# A minibinder against a Bacillales HNH domain

## The starting interface

The starting design is an 83-residue minibinder that presents a helix and a small sheet to an HNH nuclease domain-containing protein from Bacillales. All structures and binding effects here are model predictions, not experimental findings.

Target: MITVLNTDGRELTPCTLDRAWREVNRSRAVWINEQTIQLLYNPFLFRKYRKVALKRDRYTCLWCGQPATTVDHLIPSSKGGSDLPRNLIASCGECNSRRGNRPAWEYFREKMGFIPRPLKLGFHILIALGCSKIKPRSH

Starting design: MKEAAPESSDSGKFKVRKYEEDGNLIVEVEFDGDPKDVVILVINPDDELRVRLKTPEASPRARRIAILLVKLYQEMQDEERNE

Predicted starting complex, target first:
């Protein structure tokens, strides 16, 4: 069993080695020795935010419409994404796993077959709709 | 700049129609040739996105996609500002 430290240094319930690596690989924890991980987020606060997002989205996966069992980060944690509910959407386990840490717009394209690409000012949201090489407007 | 033209028949998954209205760029996405399954994106010159549905009887898919598009667009806009 692996020792788990909260952000304030308190010990939490130990976890399995697989769980510890999952947290570390998602940039949610770091190893401080061979048997101890330090969480980089408050799990009790995240549980609260997760509930808010699930309830807001009526427990329905926003990707596919199936019942949601978890949440997915719009901006992944590994890329600095927040745990706040505005960065969370309800998701089923399948969509969450299939997306991984890819940009949300990329997974949207895979699921729906179209996406506006992120562009600045004067852009063409249509840009990605059936076209892979649209230049943004110059200013 | 080159745009993909929308298809005139719907034997695929969706059709896209683009046009301008009152200075806004309008993008209509219709799934499965069903007018209830349509999401309309309204983009004003200030790069603000509004999403609307074609009918009050819009499908659950159209409603879900509309919500998701708003969230994705807001995240893209916030990311651009934090560069």
């Amino acid at each position: 069993m692996i020792t788990v430290l909260n952000t304030d240094g308190r010990e939490l319930t130990p976890c399995t080695l697989d769980r510890a690596w999952r947290e570390v690989n998602r940039s949610r924890a770091v190893w401080i020795n061979e048997q101890t991980i330090q969480l980089l987020y408050n799990p009790f606060l995240f549980r609260k935010y997760r509930k808010v997002a699930l309830k807001r989205d009526r427990y329905t996966c926003l990707w596919c419409g199936q019942p949601a069992t978890t949440v997915d980060h719009l901006i992944p944690s590994s890329k600095g994404g927040s745990d706040l509910p505005r960065n969370l959407i309800a998701s089923c386990g399948e969509c969450n796993s299939r997306r991984g840490n890819r940009p949300a717009w990329e997974y949207f394209r895979e699921k729906m077959g179209f996406i506006p690409r992120p562009l600045k000012l004067g852009f063409h949201i249509l840009i990605a709709l059936g076209c892979s090489k649209i230049k943004p407007r110059s200013h | 700049m080159k745009e993909a033209a929308p298809e005139s028949s719907d034997s695929g998954k969706f059709k896209v129609r683009k046009y301008e209205e009152d200075g806004n760029l309008i993008v209509e996405v219709e799934f499965d040739g069903d007018p209830k399954d349509v999401v309309i994106l309204v983009i004003n010159p200030d790069d603000e996105l509004r999403v609307r549905l074609k009918t009050p009887e819009a499908s659950p898919r159209a409603r879900r996609i509309a919500i998701l598009l708003v969230k994705l667009y807001q995240e893209m806009q916030d990311e651009e500002r934090n560069e």

Most contacts come from the binder's helix. Its Ile65, Leu68, Leu69 and Leu72 gather around the target's Phe108, with Arg64 at one end of the contact and Asp78, paired with target Arg86, at the other. From the sheet, Phe14 and Val29 meet target Phe114. Each mutant is built on, and compared with, the best design so far, called the incumbent.

## Along the helix

The first mutant is K71R. Binder Lys71 lies against the target's Leu62, Leu74 and Ile89, near the like-charged Arg56. I'd call K71R a predicted winner for binding, and it becomes the incumbent. The binder repositions, Arg71 forms a salt bridge with target Asp57 while resting against Arg56, and binder Leu72 gains target Trp105. Arginine's longer reach probably secures a pairing that offsets the nearby positive charge.

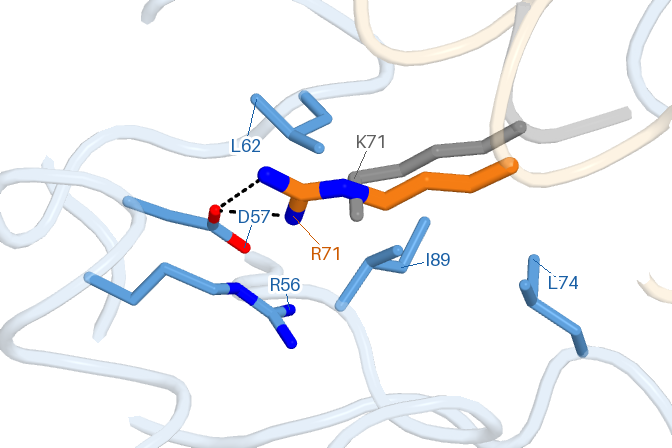
K71R near target Arg56, Asp57 and Ile89, with the old side chain gray, the new one orange and target residues blue. Throughout, dashed lines are the polar contacts of just the one model drawn; a bond that most other predictions lack is treated as absent in the text.

Next come E20L and R71H. Binder Glu20 only grazes the target's Arg137 and Ser138, while Arg71 holds the bridge to Asp57. Against the target, the pair makes for a worse predicted binder. Leu20 finds no lasting partner, and His71 meets target Leu74 and Ile89 without the bridge; in the shifted complex, binder Leu72 and Met76 lose Trp105. Short, mostly neutral histidine is the likelier culprit, though neither mutation is isolated.

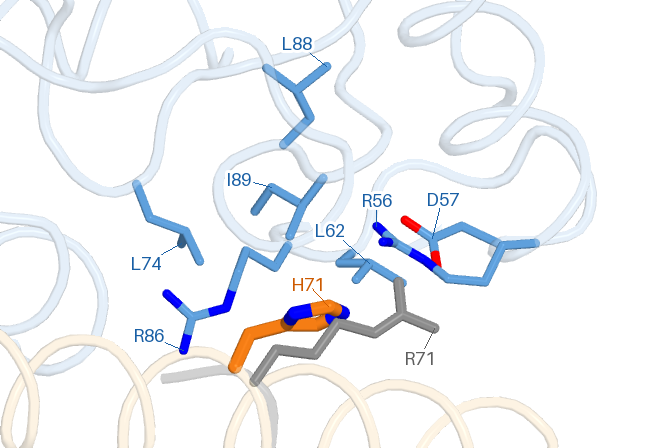
R71H with target Arg56, Asp57, Leu74 and Ile89.

L72K and Y73I alter neighbors on the helix. Binder Leu72 nestles among the target's Ala104, Trp105 and Phe108, and Tyr73 brushes Trp105 and Pro118. The predicted outcome is a large loss of affinity. The mutant cannot be placed reliably, so its contacts are unknown. Burying lysine's charge in a nonpolar patch is a plausible cause, but Y73I may contribute.

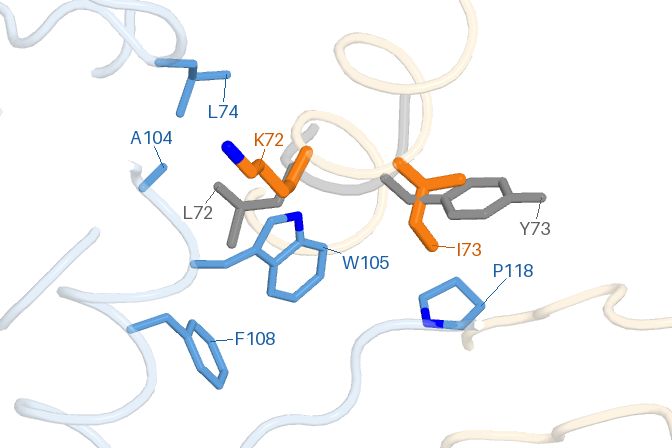
L72K and Y73I laid onto the earlier design's pose, beside target Ala104, Trp105, Phe108 and Pro118.

E20D is paired with R64S. Binder Glu20 is peripheral, whereas Arg64 hydrogen-bonds to the backbone of target Leu62 and Trp63 and lies along Cys64 and Gly65. Owing to these mutations, the modelled complex weakens sharply, and again no trustworthy arrangement emerges. Serine is probably too short to stand in for arginine, although the two changes cannot be separated.

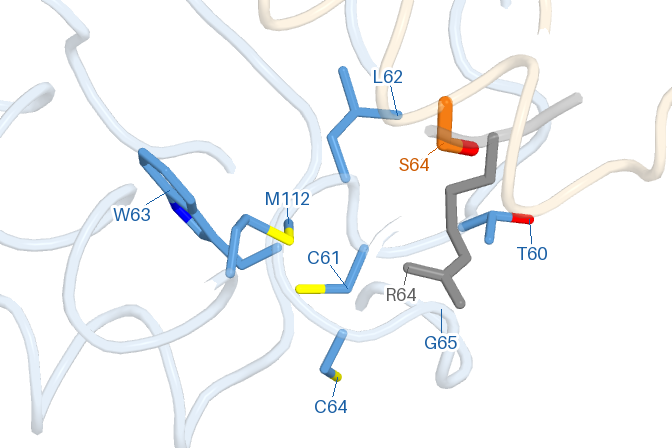
R64S beside target Leu62, Trp63, Cys64 and Gly65.

The next mutant combines A4E, L72I and E75V. Binder Ala4 has no regular partner, Leu72 occupies its nonpolar patch, and Glu75 touches the target's Leu74, Ile75 and Asn87 while pairing with Arg86. Here predicted binding improves greatly, and all three are carried forward. Glu4 stays free, Ile72 contacts target Trp63, Ala104 and Phe108, and Val75 keeps Leu74 and Ile75. As the binder resettles, its Arg71 reaches Ile89 and its Glu79 reaches Ile75. A better hydrophobic fit may outweigh the lost salt bridge, but no single mutation can claim the gain.

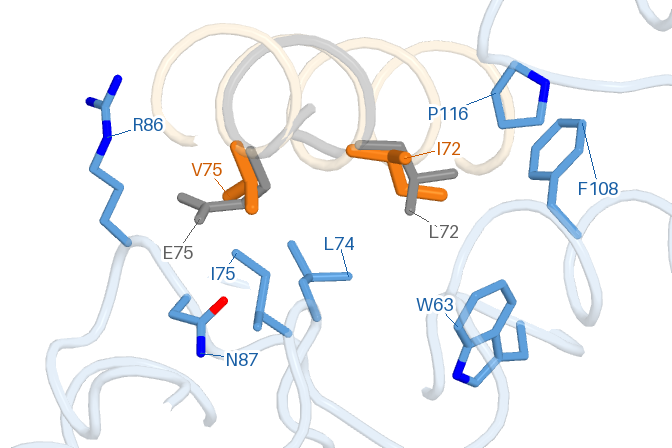
L72I and E75V with target Trp63, Leu74, Ile75, Arg86 and Phe108.

## The N-terminal loop and the margins

E7Q and Y73Q follow. Binder Glu7 makes no persistent contact, and Tyr73 now rests on the target's Pro118 and Leu119. I'd call this pair a winner in predicted binding, and it is the new incumbent. Gln7 just skims target Gly113, and Gln73 skims Trp105. The binder also moves, and its Ser9 hydrogen-bonds to the backbone of target Lys111 and Met112. That loop attachment may explain the gain better than either glutamine's own contacts.

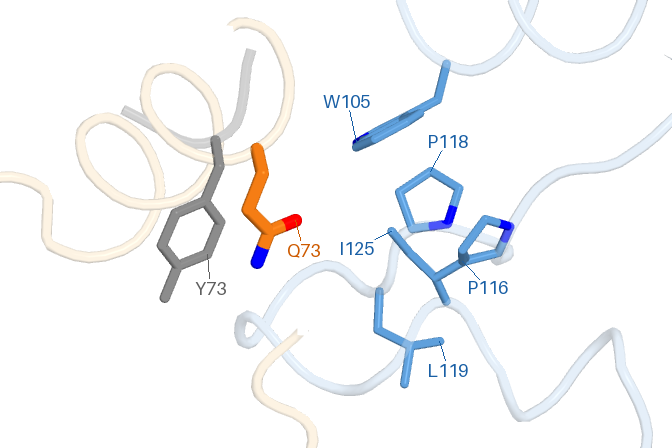
Y73Q near target Trp105, Pro118 and Leu119.

E20K and I67Q replace binder Glu20, now against target Ile134, and Ile67, which grazes target Leu62. They make for an essentially unchanged predicted binder, so the incumbent stays. Lys20 loses its contact and Gln67 still grazes Leu62, suggesting that neither position bears much load.

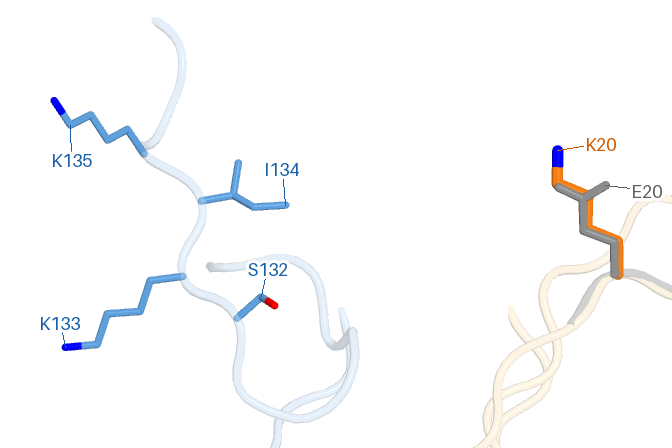
E20K near target Lys133, Ile134 and Lys135.

## Around target Trp105 and Ile75

M76E and Q77R come together. Binder Met76 leans on target Trp105, while Gln77 has no settled partner. The prediction is a large loss of affinity. Glu76 still touches Trp105 and even hydrogen-bonds to it, but Arg77 approaches the like-charged target Arg86. The binder shifts, and its Ser9 lets go of Lys111 and Met112. Either new charge could be responsible.

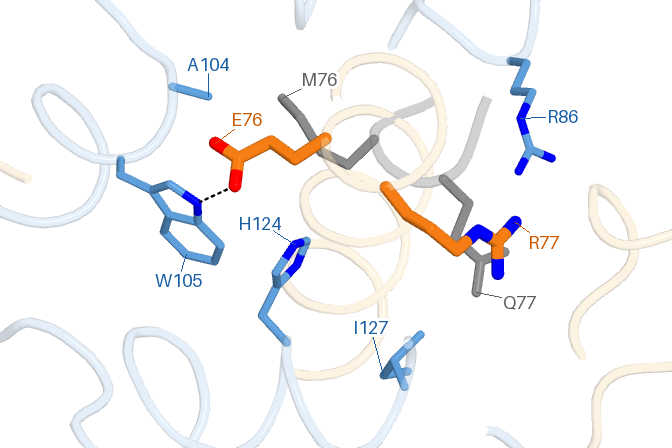
M76E and Q77R with target Arg86, Ala104 and Trp105.

M76E alone tests that same methionine against Trp105. With this mutation the modelled complex weakens, though less severely. Glu76 remains on the ring, and binder Asp47 gains a salt bridge to target Arg117, yet binder Ser9, Asp10 and Ser11 lose backbone hydrogen bonds with Lys111. A carboxylate probably suits the aromatic surface poorly, and the resulting shift seems to cost the distant loop its hold.

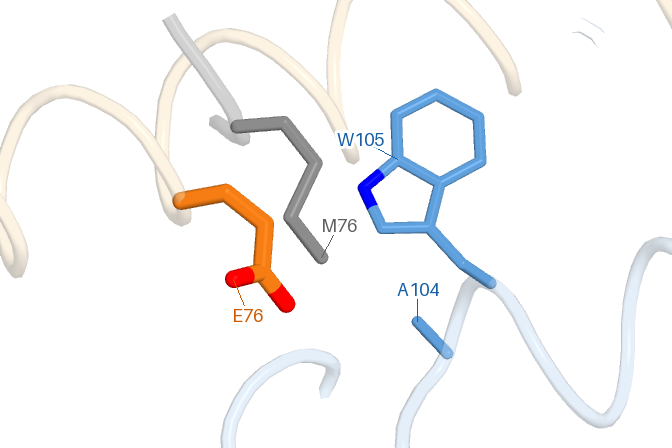
M76E beside target Ala104 and Trp105.

N24Q and L49M change two sheet residues of the binder, neither in regular contact with the target. Predicted binding holds about level, and neither is kept. Gln24 stays free and Met49 reaches target Trp105 and Pro116, while binder Leu25 loses Ile134. The gain and loss may cancel, or both may be minor.

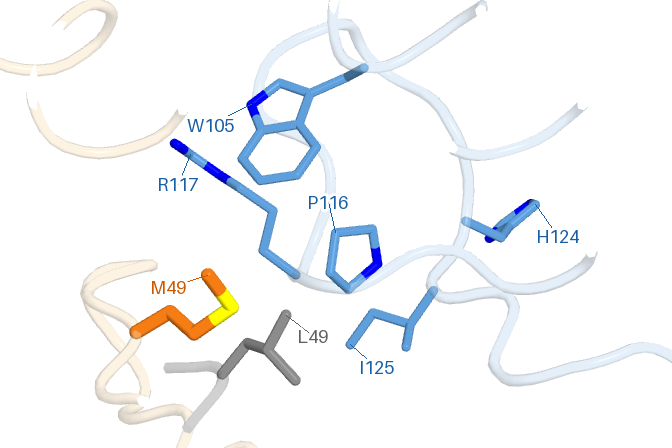
L49M with target Trp105, Pro116 and Arg117.

E79H replaces the binder glutamate that lies against target Ile75. I'd call E79H neutral for predicted binding, leaving the incumbent in place. His79 keeps that contact; elsewhere, binder Ile43 gains Pro118 and Arg71 loses Ile89. The negative charge appears dispensable.

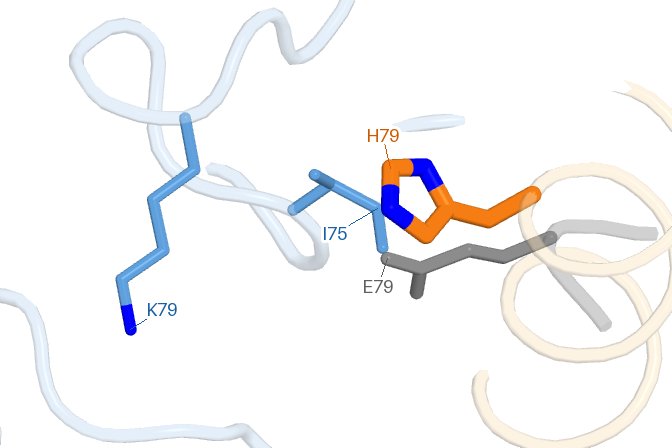
E79H near target Ile75 and Lys79.

E79R reverses the charge of the same Ile75 contact. Against the target, it makes for a binder of much the same predicted strength, and is not adopted. Arg79 also lies on Ile75, while binder Leu25 loses Ile134. Since glutamate, histidine and arginine all serve, this contact probably depends little on the side chain's tip.

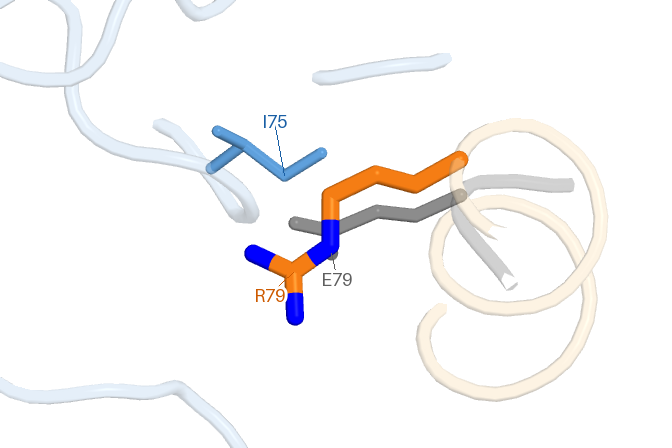
E79R beside target Ile75.

## The sheet and the helix near target Leu62

A5R, D47L and A62L are made together. The binder's Ala5 and Ala62 have no lasting target contacts, and its Asp47 touches target His124. The computed outcome is a large loss of affinity. The binder's new Arg5 and Leu62 stay clear of the target, Leu47 only brushes Pro118, and the N-terminal loop loses backbone hydrogen bonds with Lys111. That loss may matter, but the contacts do not show which mutation causes it.

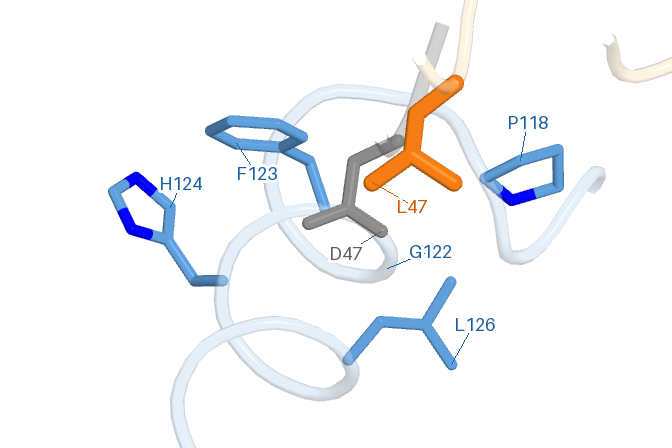
D47L near target Pro118, Phe123 and His124.

A5R returns with I67K and Q77R. Of the original binder residues, only Ile67 touches the target, lightly, at Leu62. With these mutations the modelled complex stays about as strong, and the incumbent remains. Lys67 settles against Leu62 and both arginines are free, while a shift costs binder Leu25 and Arg71 their contacts with Ile134 and Ile89. A5R and Q77R thus look tolerable in this setting, which points toward D47L or A62L in the previous mutant.

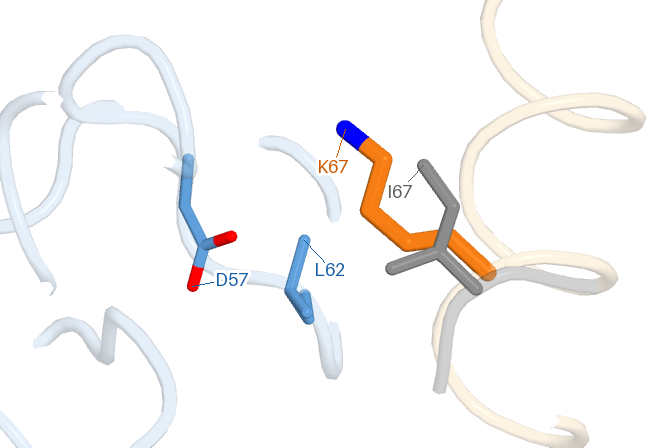
I67K with target Asp57 and Leu62.

R64Y replaces the binder arginine that hydrogen-bonds to the backbone of target Leu62 and Trp63. This time predicted binding worsens. Tyr64 still covers target Leu62, Cys64 and Gly65, but bonds to the backbone of Cys64 instead. Taken with the serine mutant, this suggests the loop needs arginine's hydrogen-bond donors as well as its bulk.

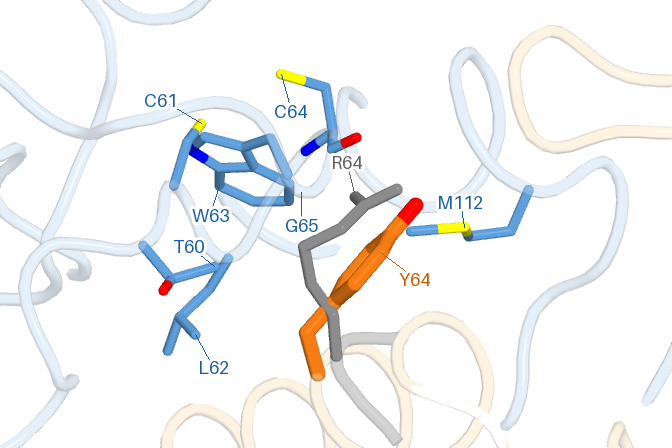
R64Y beside target Leu62, Trp63, Cys64 and Gly65.

V29Y and L68F enlarge binder Val29, which meets target Phe114, and Leu68, which sits among Leu62, Trp63 and Phe108. I'd call the pair a heavy loser for predicted binding. Tyr29 keeps Phe114, and Phe68 trades Leu62 for Leu74 and Ala104. The displaced binder loses hydrogen bonds from Ser9 and Asp10 to target Lys111, and from Arg64 to Trp63. One or both rings are probably too large for their sites.

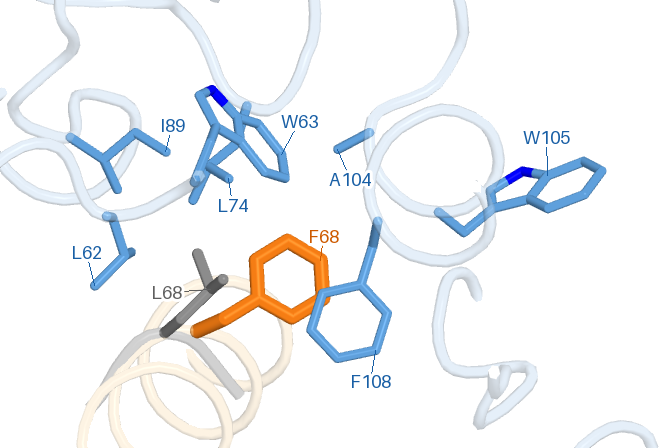
L68F among target Leu62, Trp63, Leu74, Ala104 and Phe108.

K18D joins M76E and Q77R. Binder Lys18 hydrogen-bonds to the backbone of target Leu129, Met76 lies on Trp105, and Gln77 is free. Together they make for a worse predicted binder. Asp18 and Arg77 have no stable partners, Glu76 stays on Trp105, and a shift again detaches Ser9 from Lys111 and Met112. M76E could account for this by itself; the contacts leave unclear why the drop is smaller than without K18D.

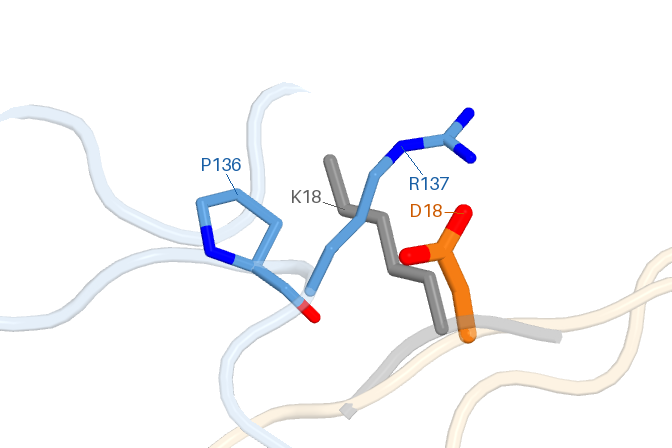
K18D, with the old binder laid onto the new pose, near target Pro136 and Arg137.

## The whole interface

The best design overall carries A4E, E7Q, K71R, L72I, Y73Q and E75V. It is predicted to bind far better than the start, with a confidently modelled interface.

Final design: MKEEAPQSSDSGKFKVRKYEEDGNLIVEVEFDGDPKDVVILVINPDDELRVRLKTPEASPRARRIAILLVRIQQVMQDEERNE

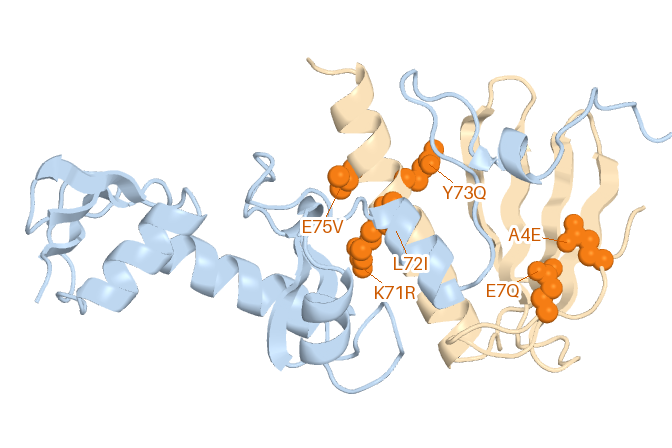
The final complex, with the target pale blue, the binder pale orange and side chains that differ from the start as orange spheres.

The predictions favor a nonpolar helix face against the target's Trp63, Trp105 and Phe108, supplied by binder Ile65, Leu68, Leu69, Ile72 and Met76, with Val75 beside target Leu74 and Ile75. They favor arginine at binder position 64, for the backbone of target Leu62 and Trp63, and at 71, for Asp57. The best design also keeps Asp78 paired with target Arg86, Phe14 and Val29 on Phe114, and its Ser9 to Ser11 loop against Lys111 and Met112, a hold that several weaker mutants lose.

Binder positions 67 and 79 appear to accept varied side chains. The predictions argue against glutamate at 76, tyrosine at 64 and, less certainly because these mutations come with others, serine at 64, histidine at 71, lysine at 72 and aromatic bulk at 29 or 68.